# Mutating an antibody Fv against a VgrG/Pvc8 family protein

The target is a contractile injection system protein of the VgrG/Pvc8 family from Aeromonas salmonicida, possibly a single domain of it.

Target sequence: MAQSTGLQFTVKVGALADSTFVVASFKLEEGLNRPFNLKLEVASHQPDIDFGAVLDQPCELLVWYNGELQRRVCGVVSEFAQGDSGFRRTRYSLEVKPALWRLSLRQ

Starting Fv, numbered sequentially along the heavy (H:) and light (L:) chains: VH: QVQLVQSGAEVKKPGSSVKVSCKASGGSLRNHLISWVRQAPGQGLEWMGGIVLIFGIRNYAQKFQGRVTITADESTSTAYMELSSLRSEDTAVYYCARDLSSHLGVFGIWGQGTMVTVSS VL: DIQMTQSPSTLSASVGDRVTITCRASRDNVIYGAWYQQKPGKAPKLLIYLADTLQSGVPSRFSGSGSGTEFTLTISSLQPDDFATYYCQQNDGSYGVTFGGGTKVEIK

Folding the sequences together gives this model.
Amino acid sequence: MAQSTGLQFTVKVGALADSTFVVASFKLEEGLNRPFNLKLEVASHQPDIDFGAVLDQPCELLVWYNGELQRRVCGVVSEFAQGDSGFRRTRYSLEVKPALWRLSLRQ
Amino acid sequence: QVQLVQSGAEVKKPGSSVKVSCKASGGSLRNHLISWVRQAPGQGLEWMGGIVLIFGIRNYAQKFQGRVTITADESTSTAYMELSSLRSEDTAVYYCARDLSSHLGVFGIWGQGTMVTVSS
Amino acid sequence: DIQMTQSPSTLSASVGDRVTITCRASRDNVIYGAWYQQKPGKAPKLLIYLADTLQSGVPSRFSGSGSGTEFTLTISSLQPDDFATYYCQQNDGSYGVTFGGGTKVEIK
Repeated sequence: MAQSTGLQFTVKVGALADSTFVVASFKLEEGLNRPFNLKLEVASHQPDIDFGAVLDQPCELLVWYNGELQRRVCGVVSEFAQGDSGFRRTRYSLEVKPALWRLSLRQ
Repeated sequence: QVQLVQSGAEVKKPGSSVKVSCKASGGSLRNHLISWVRQAPGQGLEWMGGIVLIFGIRNYAQKFQGRVTITADESTSTAYMELSSLRSEDTAVYYCARDLSSHLGVFGIWGQGTMVTVSS
Repeated sequence: DIQMTQSPSTLSASVGDRVTITCRASRDNVIYGAWYQQKPGKAPKLLIYLADTLQSGVPSRFSGSGSGTEFTLTISSLQPDDFATYYCQQNDGSYGVTFGGGTKVEIK
């Protein structure tokens, strides 16, 4: 549960628990005639998260203000990478694209 | 390389307002938290608030709610902080800061600071 | 809101000393810990973020660590350039930001 009285970012990935990842940074690229691309840097107390639990899974970046949802960016994970490990945490990178992106790959 | 250049020093009377600008060069502000942090003489750092441009969301520290307005103009890559109803204890150096590579609330790039002196 | 307690407020040390500065937050959110160095008349400079990640261009004698509600900055062998004031910073995953009160590192 979000306890913040200000701006907060959270992320949900597939069937993983909502507490699995915390957002460290994001970059959202949008264009009128381009599908969006969302790059996320996240951290987790779980090392060695299964790539199959993340790749091609639904992903939502949620933007909260005073506990109320302000915006949602929804897509599918197109890239997932494990980074370095520190104090009981591991860094990961995700790239998230619109769900329709999958259809363009099969054509 | 991204640089933040702030407007010059100001001397203000109690009860007035000040508006400080912060212009970015060499980079975008769009995907970043742009914050204002002040420091009274001999004192520590105090976060005042910030804006996340891409979402148009402003977050103000409770102490300054109602007195501070943070805005930005993406076309000129300039952020602004306006503090109203100035008092002598508002005398401080005011810094703008941008987060590090869209890292939320981690300030990798700082402006040079703007001294604001409030005196009668 | 996160309450931050930074200690010590002043630290006297000699060149070559190992220096440790500590911050304690009111909530367990050490993963967002950051450290800044500031010299008189200058803007703060980021040293460490995400508790233990060294910012580019920062000497390797600086390191960060943390556990629970407490995180630390360590300078393994103090150099003349390191006499400055240090601030910790943390948030709880929101854009709300809290700085510690600062630690002035002085020549013994």

All structures and binding effects described here were predicted by computation rather than measured in a laboratory.

## Step 1: H:R58T and L:G96A

Combining H:R58T with L:G96A left predicted binding essentially unchanged. In CDR-H2, H:Arg58 only grazed target Tyr65, as did the threonine that replaced it. Neither glycine nor alanine at L:96, in CDR-L3, made a lasting contact with the target. The starting design remained the incumbent.

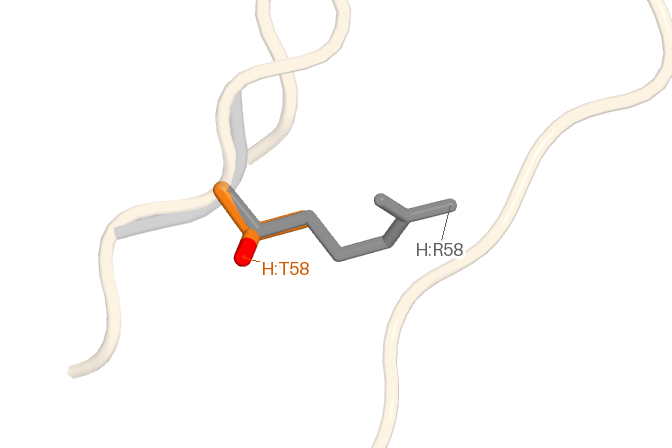
The H:R58T site, with no target residue near enough to draw; close-ups show the old side chain in gray, the new one in orange and target residues in blue. The close-ups each come from a single predicted structure, whose polar contacts are dashed; some don't hold up in repeat predictions, and the text doesn't count them.

## Step 2: L:G96L

With L:G96L, predicted binding improved. Where glycine had offered no side chain, leucine rested against Gly6 in a target loop, probably supplying reach that alanine had lacked. Contact with target Ser25 passed from H:His103 to H:Leu104, and L:Ser94 let go of target Gln8. This design became the incumbent.

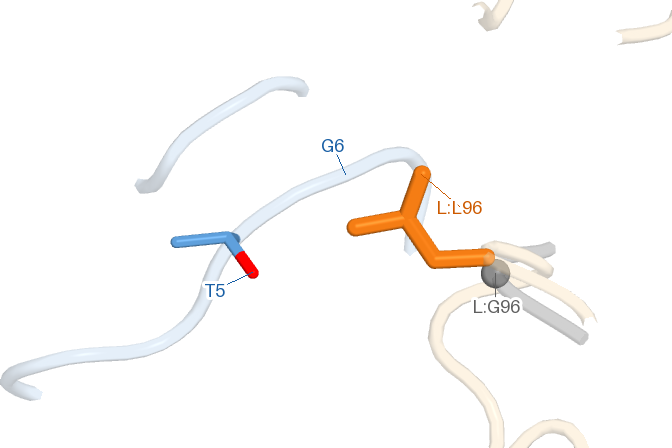
L:G96L beside target Thr5 and Gly6.

## Step 3: L:G93D

L:G93D made no appreciable difference to predicted binding. Like the glycine before it, the CDR-L3 aspartate only brushed target Leu7, Gln8 and Phe9, and its charge found no partner. Elsewhere, H:Ile57 picked up target Val63 while L:Ile31 lost target Arg89. The mutation was not kept.

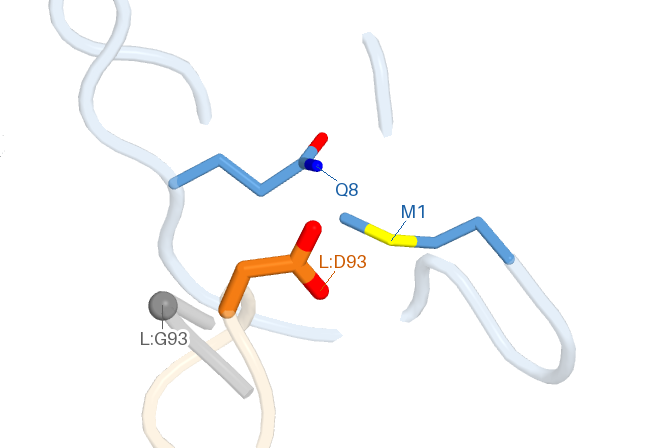
L:G93D with target Met1 and Gln8.

## Step 4: L:S94P

Predicted binding was reduced by L:S94P. L:Ser94 had formed a backbone-to-backbone hydrogen bond with target Leu7. Proline lay against target Leu7 and Phe9 but lost that bond, plausibly because it has no amide hydrogen and restricts the loop's shape. The hydrogen bond from L:Tyr32 to the target Val23 backbone also disappeared, as did the contacts of L:Leu96 with target Gly6 and L:Ile31 with target Arg89. The incumbent stood.

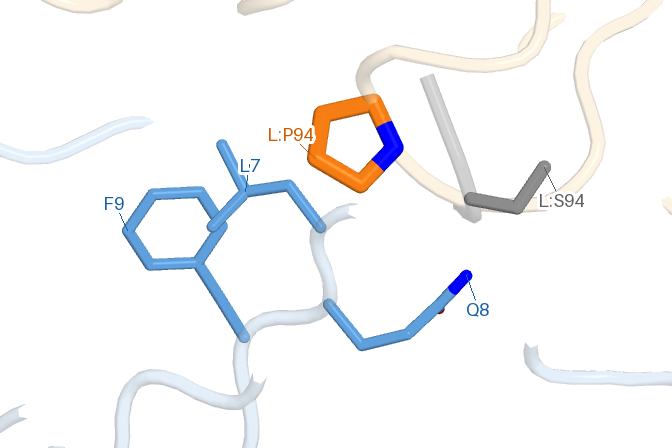
L:S94P near target Leu7, Gln8 and Phe9, with the old binder superposed on the new pose.

## Step 5: H:I57V

The CDR-H2 mutation H:I57V reduced predicted binding. Isoleucine had packed against target Leu7 and Tyr65. The shorter valine kept Leu7 but exchanged Tyr65 for target Val63 and Gln70, while H:Asn59 gained target Gly6. Isoleucine's extra carbon may have fitted better against the tyrosine ring, although the contacts alone did not settle this. Isoleucine was retained.

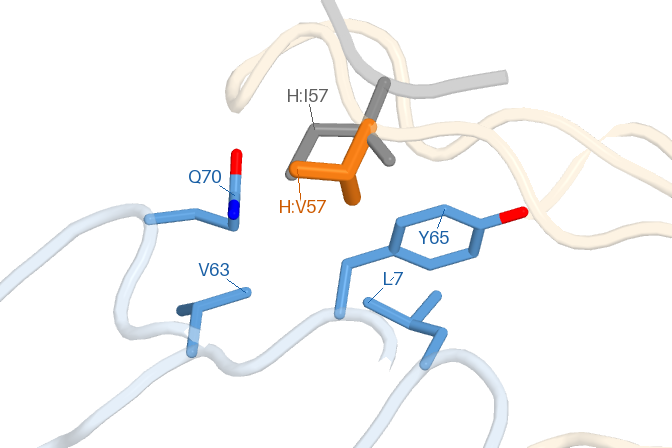
H:I57V among target Leu7, Val63, Tyr65 and Gln70.

## Step 6: H:V52I and L:L50Q

Together, H:V52I and L:L50Q reduced predicted binding. In CDR-H2, isoleucine preserved valine's contact with target Leu7 and added target Phe9. In CDR-L2, leucine had leaned on target Arg91, whereas the polar glutamine only skimmed it and target Ala24. H:Leu104 also lost target Ser25. The lost packing may have outweighed the gain, but neither mutation was tested alone, and both were dropped.

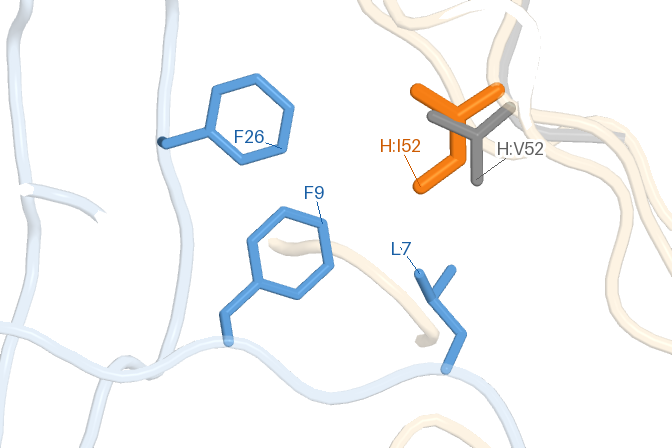
H:V52I with target Leu7, Phe9 and Phe26.

## Step 7: H:H103E

Predicted binding improved when H:H103E was introduced into CDR-H3. Histidine had packed against target Phe26 and hydrogen-bonded to its backbone. Glutamate gave up both for a salt bridge with target Arg91, on a strand. This charge pairing apparently more than repaid other losses: H:Val52 left target Leu7, L:Leu50 left Arg91, and L:Tyr32 lost its bond to target Val23. H:Ile57 gained target Val63. The glutamate joined L:Leu96 in the incumbent.

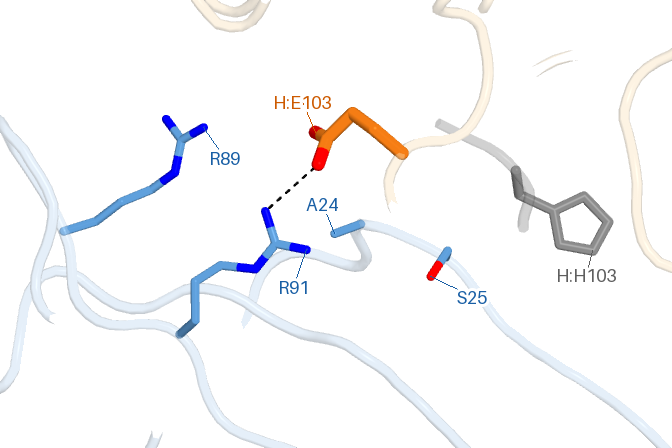
H:H103E near target Ala24, Ser25, Arg89 and Arg91, with the old binder superposed on the new pose.

## Step 8: H:L104F and L:S94N

The pair H:L104F and L:S94N improved predicted binding. Like leucine, H:Phe104 packed against target Phe9, Ser25 and Phe26 and bonded backbone to backbone with target Ala24, though it no longer packed on that alanine. An aromatic ring is a reasonable match for two phenylalanines. L:Asn94 preserved serine's backbone bond with target Leu7 and added a hydrogen bond to the target Thr5 backbone.

H:Val52 regained Leu7, while H:Ile54 lost Phe26 and H:Phe55 lost Phe9. The credit could not be divided between the mutations, and both were carried forward.

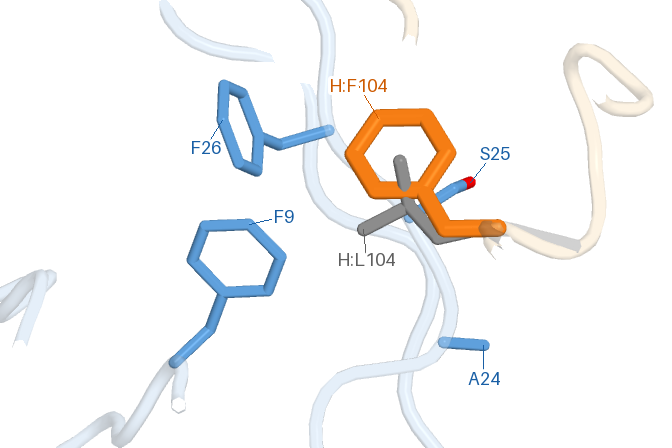
H:L104F against target Phe9, Ala24, Ser25 and Phe26.

## Step 9: L:Y32S and L:N94F

Adding L:Y32S and L:N94F reduced predicted binding. L:Tyr32, in CDR-L1, no longer had a persistent target contact, and serine made none. L:Phe94 held the backbone bond with target Leu7 and touched target Gln8, but its nonpolar side chain could not replace asparagine's bond to target Thr5. L:Leu96 also slipped off target Gly6. These losses offered a possible explanation, though removing the tyrosine could have mattered too. Neither mutation was adopted.

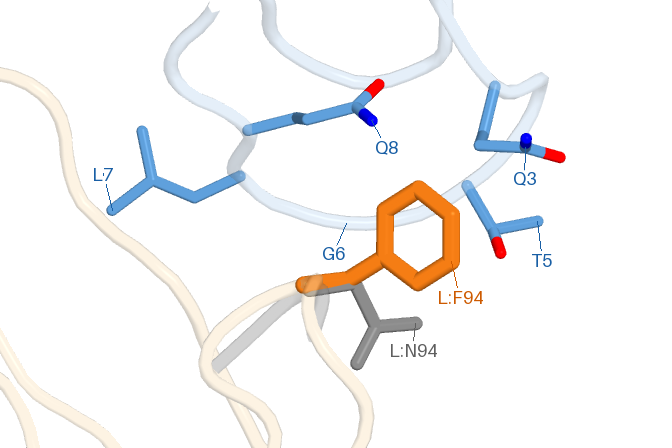
L:N94F alongside target Gln3, Thr5, Gly6, Leu7 and Gln8.

## Step 10: H:L33I

After H:L33I, predicted binding was about the same. This CDR-H1 position traded one hydrophobic partner for another, target Leu7 for target Phe9. H:Asn31 stopped packing on target Leu28 and H:Arg58 lost a backbone hydrogen bond to target Tyr65, at no evident net cost. Leucine stayed.

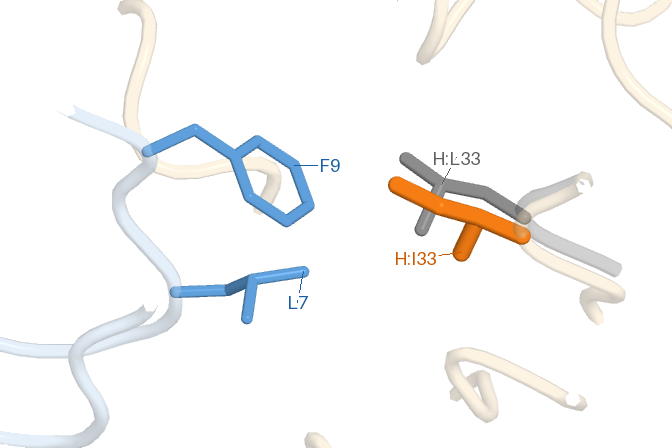
H:L33I with target Leu7 and Phe9.

## Step 11: L:G93R

L:G93R sharply reduced predicted binding. Glycine had been in marginal contact with target Leu7 and Gln8, and arginine merely added a glancing contact with target Val22. H:Ile54, H:Phe55 and H:Ile57 actually gained packing on target Phe26, Phe9 and Leu7, respectively, so the contacts did not explain the drop. The incumbent was kept.

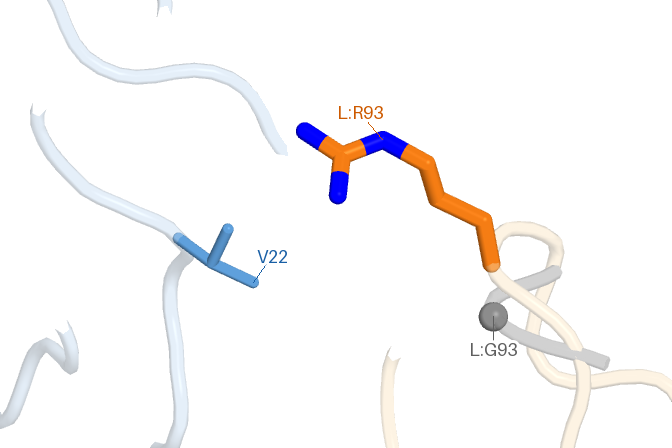
L:G93R near target Val22.

## Step 12: H:I57V and L:N94I

A large reduction in predicted binding followed H:I57V with L:N94I. Valine again lost target Tyr65, keeping target Gln70 and touching target Leu7. L:Ile94 retained the backbone bond with Leu7 and met target Gln3, but forfeited the bond to target Thr5. L:Leu96 came away from Thr5 and Gly6 of the target, although L:Tyr95 gained a bond to the target Val23 backbone. Valine alone had been unfavorable on an earlier incumbent, so both mutations may have contributed. Both were discarded.

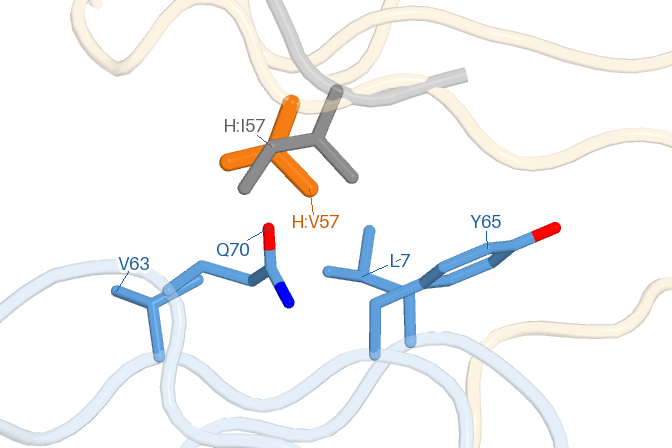
H:I57V with target Leu7, Val63, Tyr65 and Gln70.

## Step 13: L:G93M

Predicted binding was greatly reduced with L:G93M. Methionine, like glycine, hardly reached target Leu7 and Gln8, and L:Leu96 lost target Gly6, a small change for so large an effect. Since both arginine and uncharged methionine fared badly, a long side chain may have disturbed CDR-L3. The shorter aspartate had been tolerated, albeit on an earlier incumbent. Glycine remained.

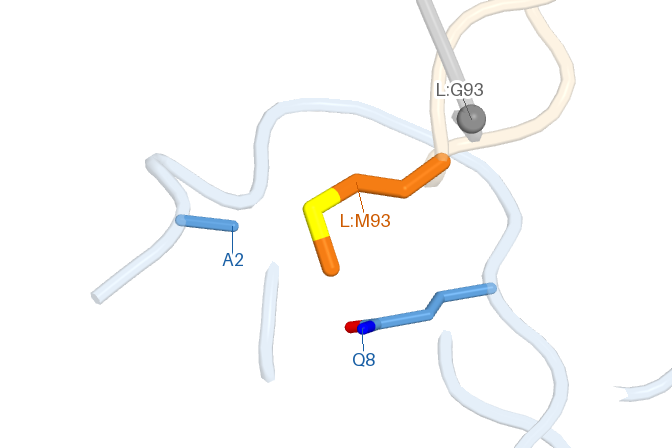
L:G93M with target Ala2 and Gln8.

## Step 14: H:F104L and L:G93M

Pairing the reversion H:F104L with L:G93M also reduced predicted binding by a wide margin. Leucine kept phenylalanine's contacts and restored packing on target Ala24. Methionine now lay against target Val22, but L:Asn94 and L:Tyr95 lost their hold on target Leu7, and H:Arg58 lost its bond to target Tyr65. H:Ile54, H:Phe55 and H:Ile57 made the same gains as in step 11. Because methionine alone had caused a large drop, this step revealed little about leucine versus phenylalanine. The incumbent held.

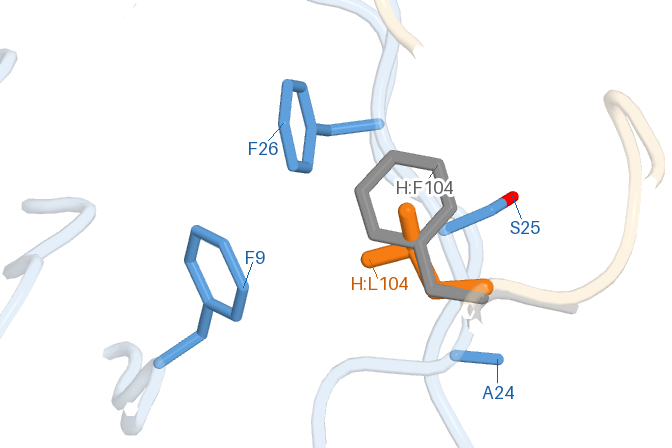
H:F104L against target Phe9, Ala24, Ser25 and Phe26.

## Step 15: H:E103P

H:E103P left predicted binding severely reduced. Glutamate had formed the salt bridge with target Arg91, but the proline variant could not be placed on the target with confidence, so its contacts were unknown. Proline removed the charge and may also have distorted CDR-H3 next to the backbone bond made by H:Phe104. Glutamate was retained.

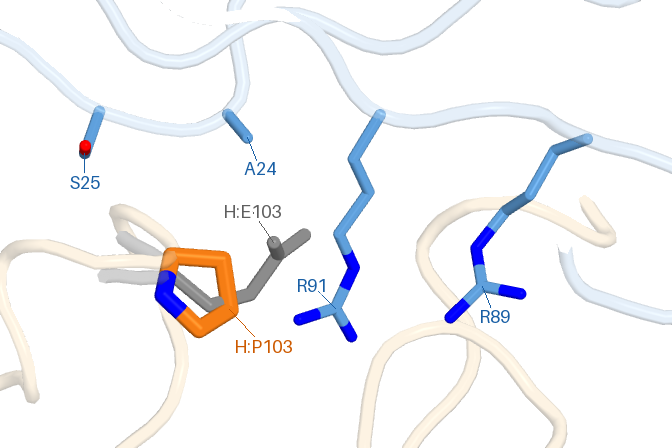
H:E103P with target Ala24, Ser25, Arg89 and Arg91.

## The resulting design

The best design was the incumbent from step 8, carrying H:H103E, H:L104F, L:S94N and L:G96L. Its predicted binding was greatly improved over the start, and its interface was modelled with confidence.

Final sequence: VH: QVQLVQSGAEVKKPGSSVKVSCKASGGSLRNHLISWVRQAPGQGLEWMGGIVLIFGIRNYAQKFQGRVTITADESTSTAYMELSSLRSEDTAVYYCARDLSSEFGVFGIWGQGTMVTVSS VL: DIQMTQSPSTLSASVGDRVTITCRASRDNVIYGAWYQQKPGKAPKLLIYLADTLQSGVPSRFSGSGSGTEFTLTISSLQPDDFATYYCQQNDGNYLVTFGGGTKVEIK

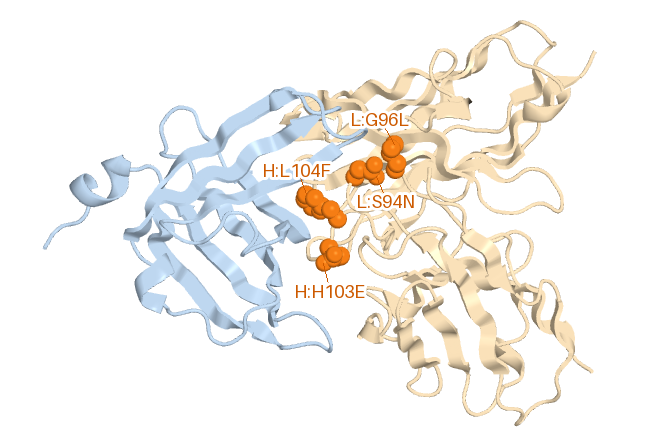
The whole final complex, with the target in pale blue, the binder in pale orange and side chains that differ from the start as orange spheres.

## What the predictions favored

The predictions favored hydrophobic cover for the target's strands. H:Phe104 lay on target Phe9 and Phe26, H:Phe55 on target Phe26, Leu28 and Val63, and H:Ile54 on target Leu28. H:Leu33, H:Val52 and L:Tyr95 met target Leu7. Beside target Tyr65, H:57 did better as isoleucine than as valine.

Polar contacts complemented that packing. An acidic side chain at H:103 suited target Arg91, while H:Arg30, never varied, paired with target Glu30. Backbone bonds joined H:104 to target Ala24 and L:94 to target Leu7. Along the target's Thr5–Gly6 loop, the predictions favored leucine at L:96 and were consistent with a small hydrogen-bonding side chain, such as asparagine, at L:94.

The clearest things to avoid were proline at L:94 or H:103 and long side chains at L:93. Bulky hydrophobic residues at L:94 and glutamine at L:50 appeared only in unfavorable pairs, so the case against them was less certain.